Redesigning a nanobody against FliT

The target is the flagellar protein FliT from Dechloromonas: MAEKSLLAFFEKLQEISQTMLATREDGNWDQLELLIAARSEMIRNHQDGNYPAPSPVDRQKIRVICENIQRSDKGILEDATEWRDQIRQFILK

The starting nanobody, numbered sequentially like the target: QVQLQESGGGLVQAGGSLTLSCAVSGLTSSVYNFGWFRQAPGKEREFVAAINDLLDVTYYTDSVKGRFTISRDNAKNTVFLQMNSLKPEDTAVYYCAAKELTSLSAYIDPSEVDYWGQGTQVTVSS

This is the structural model for those sequences.
Amino acid sequence: MAEKSLLAFFEKLQEISQTMLATREDGNWDQLELLIAARSEMIRNHQDGNYPAPSPVDRQKIRVICENIQRSDKGILEDATEWRDQIRQFILK
Amino acid sequence: QVQLQESGGGLVQAGGSLTLSCAVSGLTSSVYNFGWFRQAPGKEREFVAAINDLLDVTYYTDSVKGRFTISRDNAKNTVFLQMNSLKPEDTAVYYCAAKELTSLSAYIDPSEVDYWGQGTQVTVSS
Repeated sequence: MAEKSLLAFFEKLQEISQTMLATREDGNWDQLELLIAARSEMIRNHQDGNYPAPSPVDRQKIRVICENIQRSDKGILEDATEWRDQIRQFILK
Repeated sequence: QVQLQESGGGLVQAGGSLTLSCAVSGLTSSVYNFGWFRQAPGKEREFVAAINDLLDVTYYTDSVKGRFTISRDNAKNTVFLQMNSLKPEDTAVYYCAAKELTSLSAYIDPSEVDYWGQGTQVTVSS
């Protein structure tokens, strides 16, 4: 990709997060774990990048994206924790 | 059922360019890597390039790096292979491939391909 903008980066994070929700609804837990890992790696790679300062409009859009991701993460993280606990209890019985 | 149909193959002079397209239909809700393989006469089918647009990752075999570019359209109905600076050794039948995402790499092992296209011939003359 030739252009790196902060808004485009957060729009990609939102796309991955929306796909994570769809994957959870389908019960595809293996792909859900992969998508969680992929997003984490993408965020880690962002920390090494340089982005131009976003416009005020773009900053507002980014803020909304972050709020949407935080809201969806609560449901996804809770479900993933329960899934792992259920698997552990099955193995230990 | 996932179906892959290649087009855009043909005869081109060495140093020329060609764009292959792969029309994708019947996708399930799963996430897929898409890629291109090629098979020259008397050789085994070999990996060329792969993409996962959601994860923003690509992978290229060394012999095509800098010359070939894989991409997808915005509607995600078509996978493209842009081939520049073509050489006679690029002559092959090119196959579109799809594999359900099982790792963070775009690479596709030929033994793990879930769906193959029927192939399109690319011939590069000197």

All structures here are computed, and every effect on binding comes from a calculation rather than an experiment.

1. The first variant combined L55→I in the nanobody's CDR2 with S103→T in CDR3, and it came out ahead of the starting design in the prediction. I55 rested against target A38 as leucine had, and T103, like serine, only grazed target L34. Both new side chains branch close to the backbone, which may have steadied the loops, but the contacts neither explained the gain nor showed which substitution mattered. Both were kept in the design to beat, the incumbent.

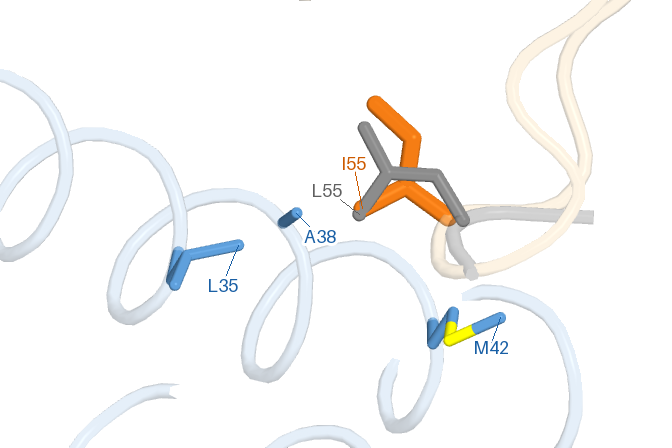
L55→I near target L35, A38 and M42, with the old side chain in gray, the new one in orange and target residues in blue. Each close-up shows one of several predicted models, with close polar atoms joined by dashes; the description keeps to bonds found in a majority of the models.

2. With S29→R in CDR1, the prediction put the variant far behind the incumbent. Serine had made a hydrogen bond to target D26, whereas the arginine variant could not be placed reliably on the target. A positive side chain is a reasonable partner for aspartate, so the local chemistry offered no clear explanation. Serine stayed.

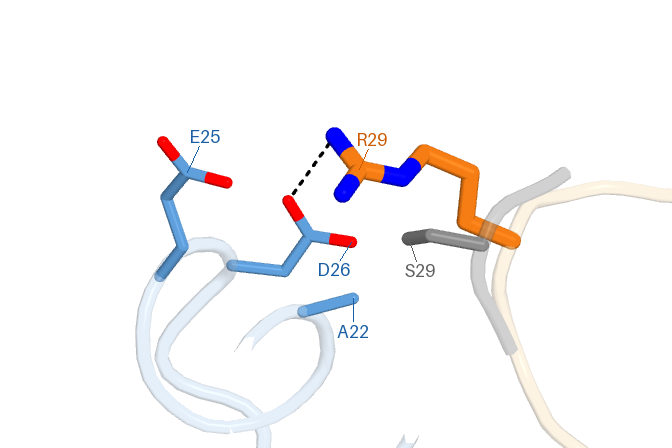
S29→R beside target A22, E25 and D26.

3. V31→F, also in CDR1, finished far behind in the prediction. The nanobody's valine had hydrogen-bonded through its backbone to target Q31 and nestled against that residue and L35. With phenylalanine, no dependable binding arrangement emerged. The ring may have been too bulky for a spot where the backbone itself approached the target.

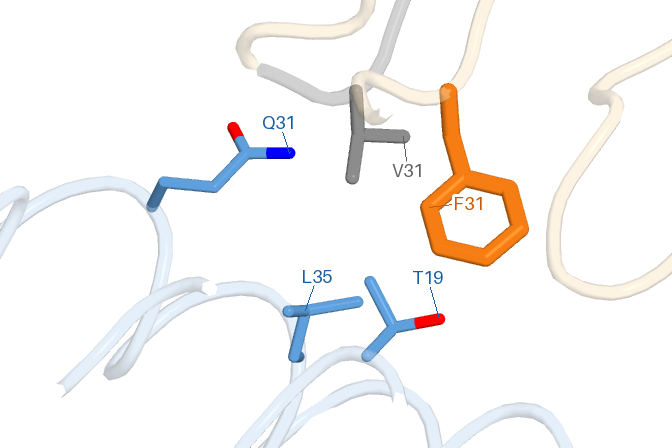
V31→F with target T19, Q31 and L35.

4. Next came L101→M in CDR3, which moved ahead in the prediction. In the incumbent, leucine's contribution had been a backbone hydrogen bond to target Q31. Methionine preserved it and also lay against target Q31, L34 and L35. Its flexible, unbranched side chain probably followed this largely hydrophobic surface more closely. M101 joined I55 and T103 in the incumbent.

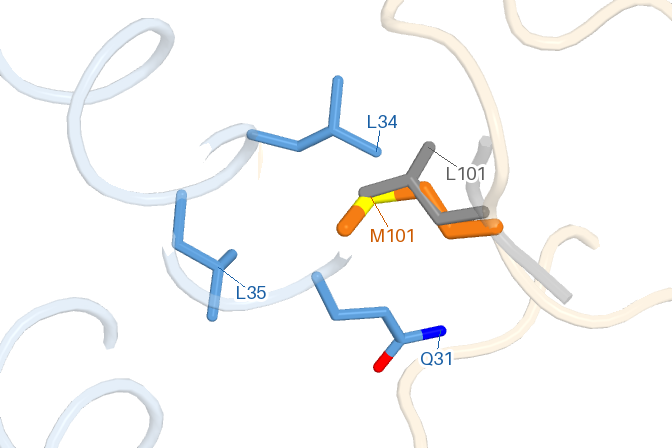
L101→M alongside target Q31, L34 and L35.

5. S29→R was tried again, now with M101 present, and this time it came out ahead in the prediction. In place of serine's hydrogen bond to target D26, arginine formed salt bridges to E25 and D26 and leaned on A22. Its length and positive charge suited this acidic patch. The only sequence difference from variant 2 was M101, so the firmer CDR3 contact may have helped settle an arrangement that arginine could use. R29 was carried forward.

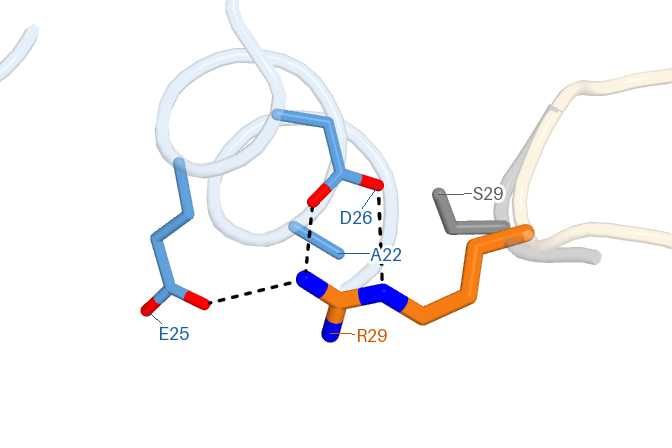
S29→R near target A22, E25 and D26.

6. Pairing L54→Y in CDR2 with L104→Q in CDR3 left the variant far behind in the prediction. L54 had sat against target E15, I16 and T19, with a backbone hydrogen bond to K12, while L104 had covered target L34 and A38. The new complex was too uncertain to read contacts from. Tyrosine added bulk and glutamine brought polarity to a hydrophobic patch, and either could have been responsible.

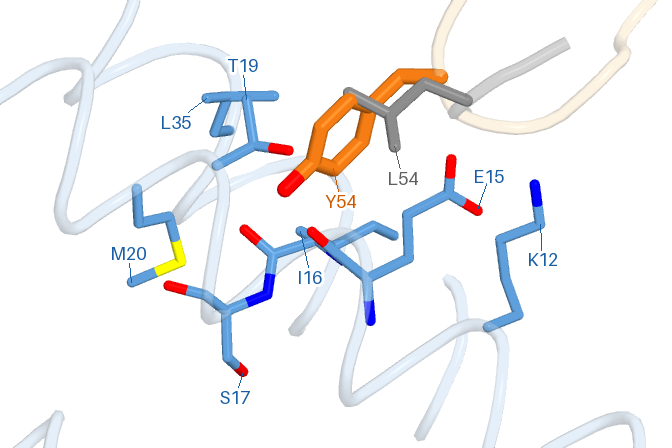
L54→Y, with the variant laid onto the earlier design's pose, among target K12, E15, I16, S17, T19, M20 and L35.

7. R29→S and I55→L restored two starting residues, and the result fell behind the incumbent in the prediction. Serine offered a hydrogen bond to target D26 in place of arginine's salt bridges and A22 contact. L55 touched target I16 as well as A38, and nanobody E100 gained a hydrogen bond to target N28. However, nanobody V31 lost its packing against target Q31, and D53 lost its backbone hydrogen bond to target K12. Giving up the salt bridges was a plausible cost, though the substitutions were tested together.

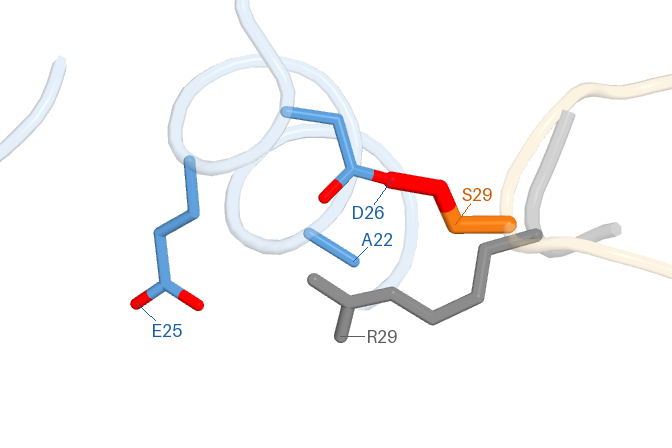
R29→S next to target A22, E25 and D26.

8. The prediction placed M101→E far behind. Methionine had spread across target Q31, L34 and L35, and the glutamate variant found no trustworthy position on the target. Glutamate has a similar reach, but burying its charge against leucines would be costly, which suggested that this site needed hydrophobic character as well as length.

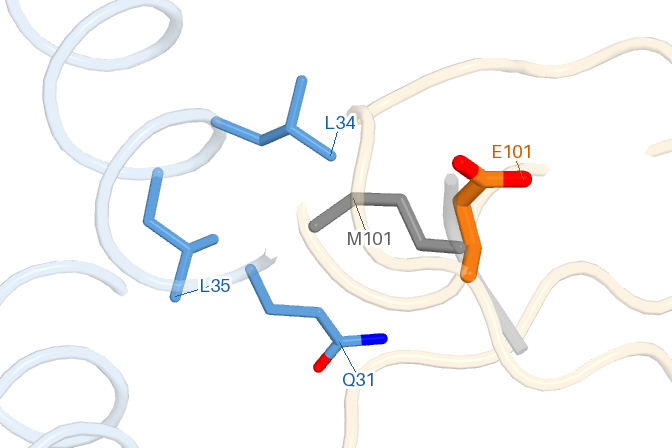
M101→E, with the variant overlaid on the earlier design's pose, near target Q31, L34 and L35.

9. L54→F, made alone, trailed far behind in the prediction. Phenylalanine kept the backbone hydrogen bond to target K12 and the contact with T19, but lost leucine's contacts with E15 and I16. A new hydrogen bond from nanobody S30 to target N28 did not make up the difference. A flat ring apparently fitted this stretch of helix less well than leucine, a reading consistent with the tyrosine in variant 6.

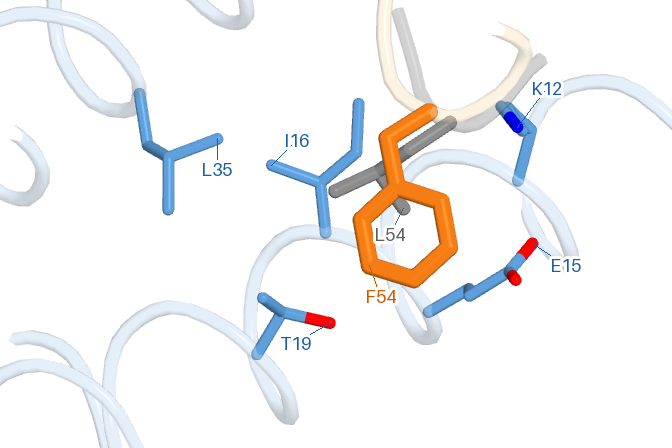
L54→F with target K12, E15, I16, T19 and L35.

10. T103→L in CDR3 also came out far behind in the prediction. Threonine had only brushed target L34, yet the leucine variant could not be docked with confidence. So slight a contact did not explain the loss. Perhaps a small polar residue, like threonine or the original serine, helped the loop hold its shape.

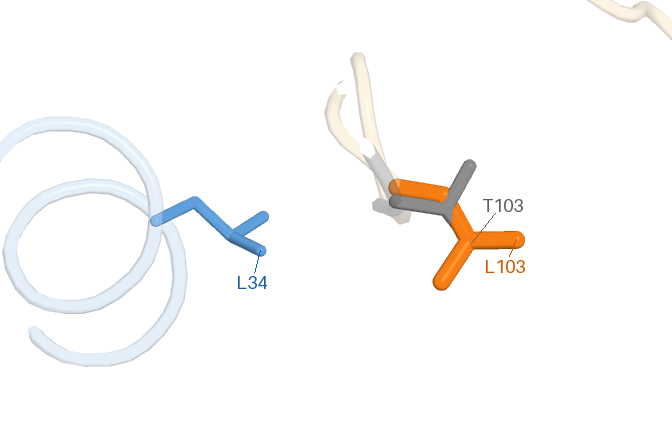
T103→L, with the variant superimposed on the earlier design's pose, beside target L34.

11. After D53→T in CDR2, the design dropped far behind in the prediction. Threonine retained the backbone hydrogen bond to target K12, but the nanobody shifted. Its R29 gained contact with target T19 and its L54 with target L35 and A38. Meanwhile R29 lost the salt bridge to target E25, and nanobody V31 lost both its hydrogen bond and its packing with target Q31. Aspartate may therefore have helped position the loop, even though its direct contact came through the backbone.

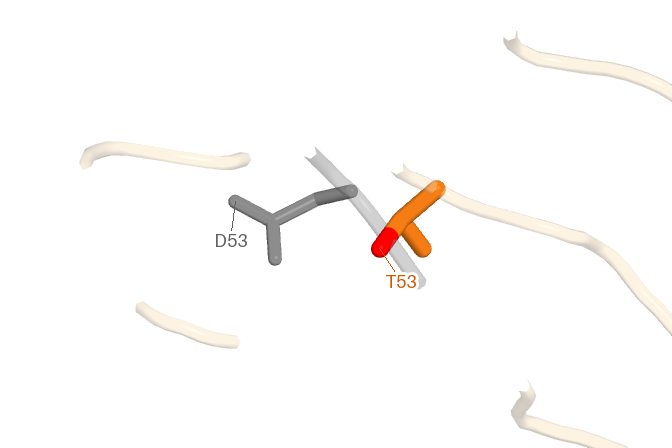
D53→T, with no target residue close enough to be drawn.

12. R29→N ended far behind the incumbent in the prediction. Where arginine had engaged target A22, E25 and D26, the shorter, neutral asparagine hardly reached D26. The nanobody also lost V31's packing against target Q31 and D53's backbone hydrogen bond to target K12. In this background, the acidic patch seemed to need reach and charge beyond what an amide could supply.

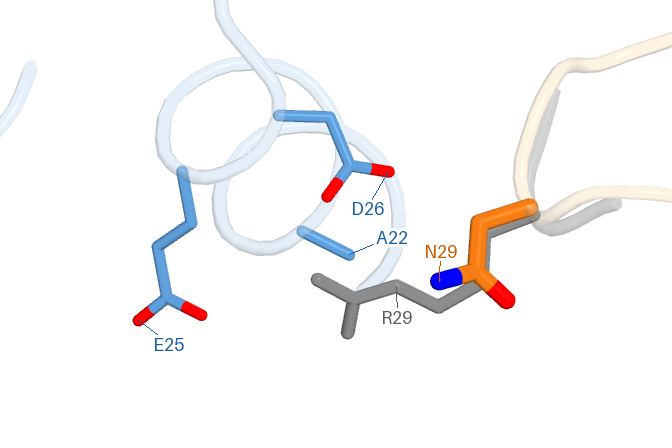
R29→N near target A22, E25 and D26.

13. S30→I in CDR1 came out behind in the prediction. Serine had skimmed target N28 and Q31, and isoleucine skimmed only Q31, so the larger hydrophobic side chain added no real packing at this polar edge. Over in CDR2, D53's backbone hydrogen bond and D56's salt bridge to target K12 both disappeared. Those indirect losses may have accounted for the decline.

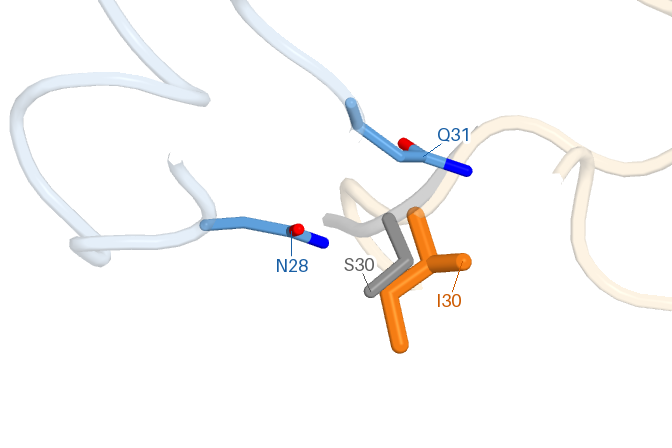
S30→I beside target N28 and Q31.

14. Reversing a CDR2 charge with D56→R sent the variant far behind in the prediction. Aspartate had formed a salt bridge with target K12, whereas arginine put a positive charge next to that lysine. Repulsion was the likely problem. Nanobody D53 also lost its backbone hydrogen bond to K12, and framework residue K76 lost its salt bridge to target E15.

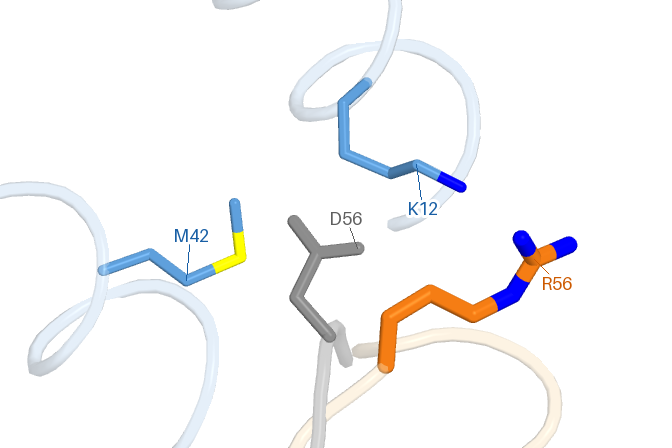
D56→R with target K12 and M42.

15. A variant carrying R29→G in CDR1 and T102→S in CDR3 landed behind in the prediction. Glycine gave up arginine's salt bridges and A22 contact, keeping only a faint touch on target D26. Position 102 stayed marginally in contact with target L34. Also gone were nanobody V31's packing against target Q31, and the bonds to target K12 from L54's backbone and D56's side chain. Removing arginine looked the likelier cause, given variant 12, but T102→S was never tested separately.

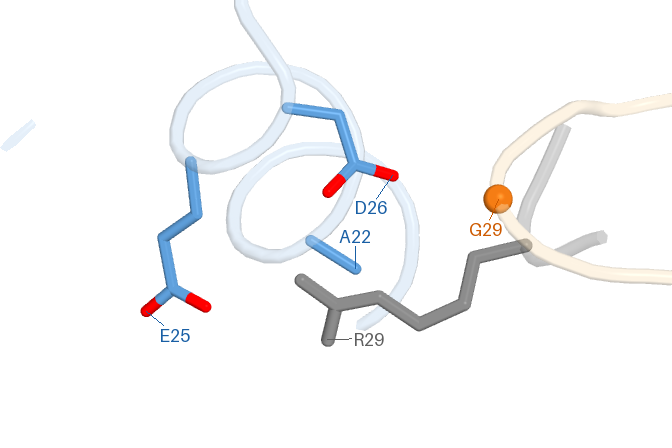
R29→G near target A22, E25 and D26.

16. Together, D56→H and M101→F fell far behind in the prediction. Histidine, usually uncharged, lay against target K12 without aspartate's salt bridge. Phenylalanine kept the backbone hydrogen bond to target Q31 and the contacts with L34 and L35, but no longer packed against Q31. Nanobody V31 also lost its packing there, and L54 lost its backbone hydrogen bond to target K12. Both the missing charge and the rigid ring could have contributed.

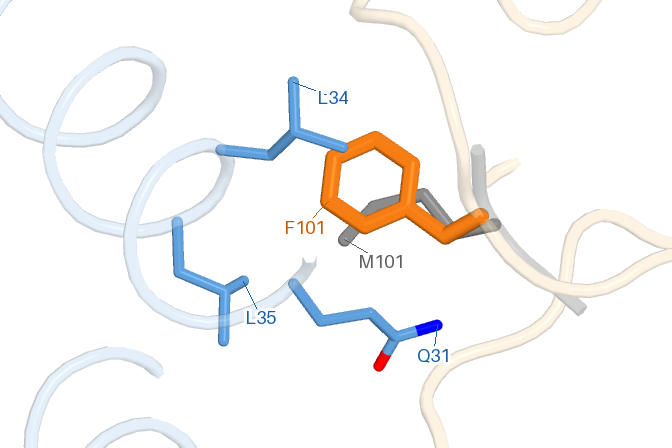
M101→F alongside target Q31, L34 and L35.

17. For D53→E in CDR2 with E100→Q in CDR3, the prediction was far behind the incumbent. D53 had hydrogen-bonded through its backbone to target K12, and E100 had only just reached target Q31. The variant yielded no reliable complex, leaving no new contacts to explain the result. Lengthening residue 53 may have disturbed its loop, but neutralizing residue 100 could also have mattered.

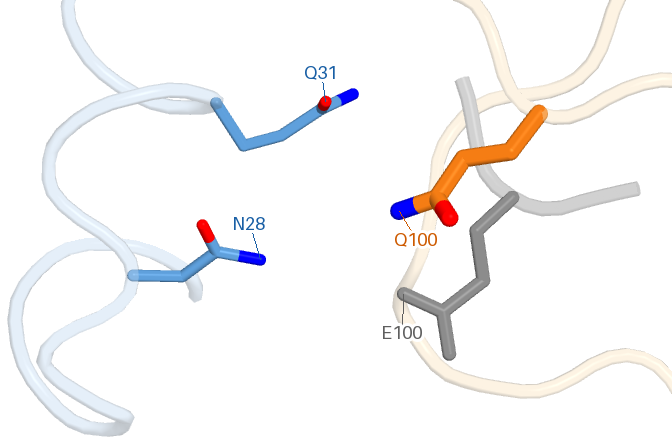
E100→Q beside target N28 and Q31.

18. I55→M in CDR2 came out far behind in the prediction. Methionine touched target A38 just as isoleucine had, and nanobody S30 even gained a hydrogen bond to target N28. The contacts did not account for the drop. Isoleucine's compact, branched shape may have supported the loop better than a flexible chain.

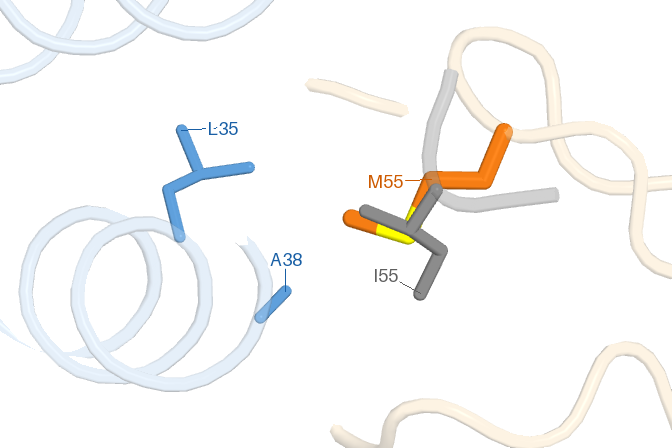
I55→M near target L35 and A38.

The best design overall was variant 5, which carried S29→R, L55→I, L101→M and S103→T. It came out far ahead of the starting nanobody in the prediction, with a confidently modelled interface.

Its sequence: QVQLQESGGGLVQAGGSLTLSCAVSGLTRSVYNFGWFRQAPGKEREFVAAINDLIDVTYYTDSVKGRFTISRDNAKNTVFLQMNSLKPEDTAVYYCAAKEMTTLSAYIDPSEVDYWGQGTQVTVSS

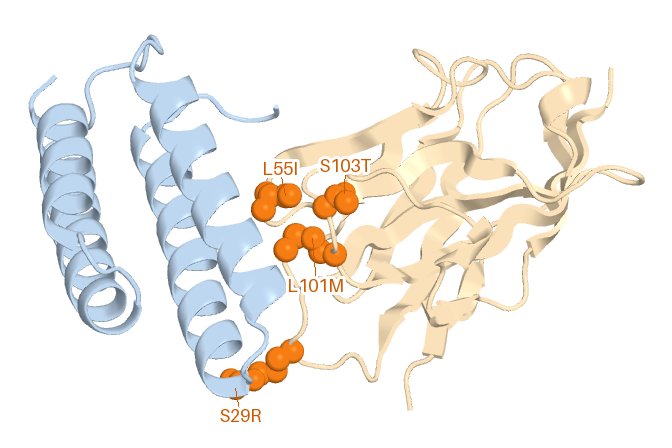
The whole final complex, with the target in pale blue, the nanobody in pale orange and the side chains that differ from the start as orange spheres.

For this target, the predictions favored hydrophobic contacts of the right shape, flanked by complementary charges. On the nanobody, that meant a flexible methionine at 101 over target Q31, L34 and L35, a small valine at 31 against target Q31 and L35, and leucine at 54 along target E15, I16 and T19. I55 and L104 covered target A38, with L104 also reaching L34. Backbone hydrogen bonds ran from nanobody residues 31 and 101 to target Q31, and from 53 and 54 to target K12.

The favored charges were an acidic residue at 56 for target K12, framework K76 opposite target E15, and a long, positive arginine at 29 for target E25 and D26. That arginine helped only once M101 was in place, so a substitution that loses in one background can deserve another try.

The predictions argued against aromatic rings at nanobody positions 31 and 54, a negative charge at 101, a positive charge at 56 and methionine at 55. They also favored keeping aspartate at 53 and small polar residues at 30 and 103, where replacements fared poorly even though the original side chains made little direct contact with the target.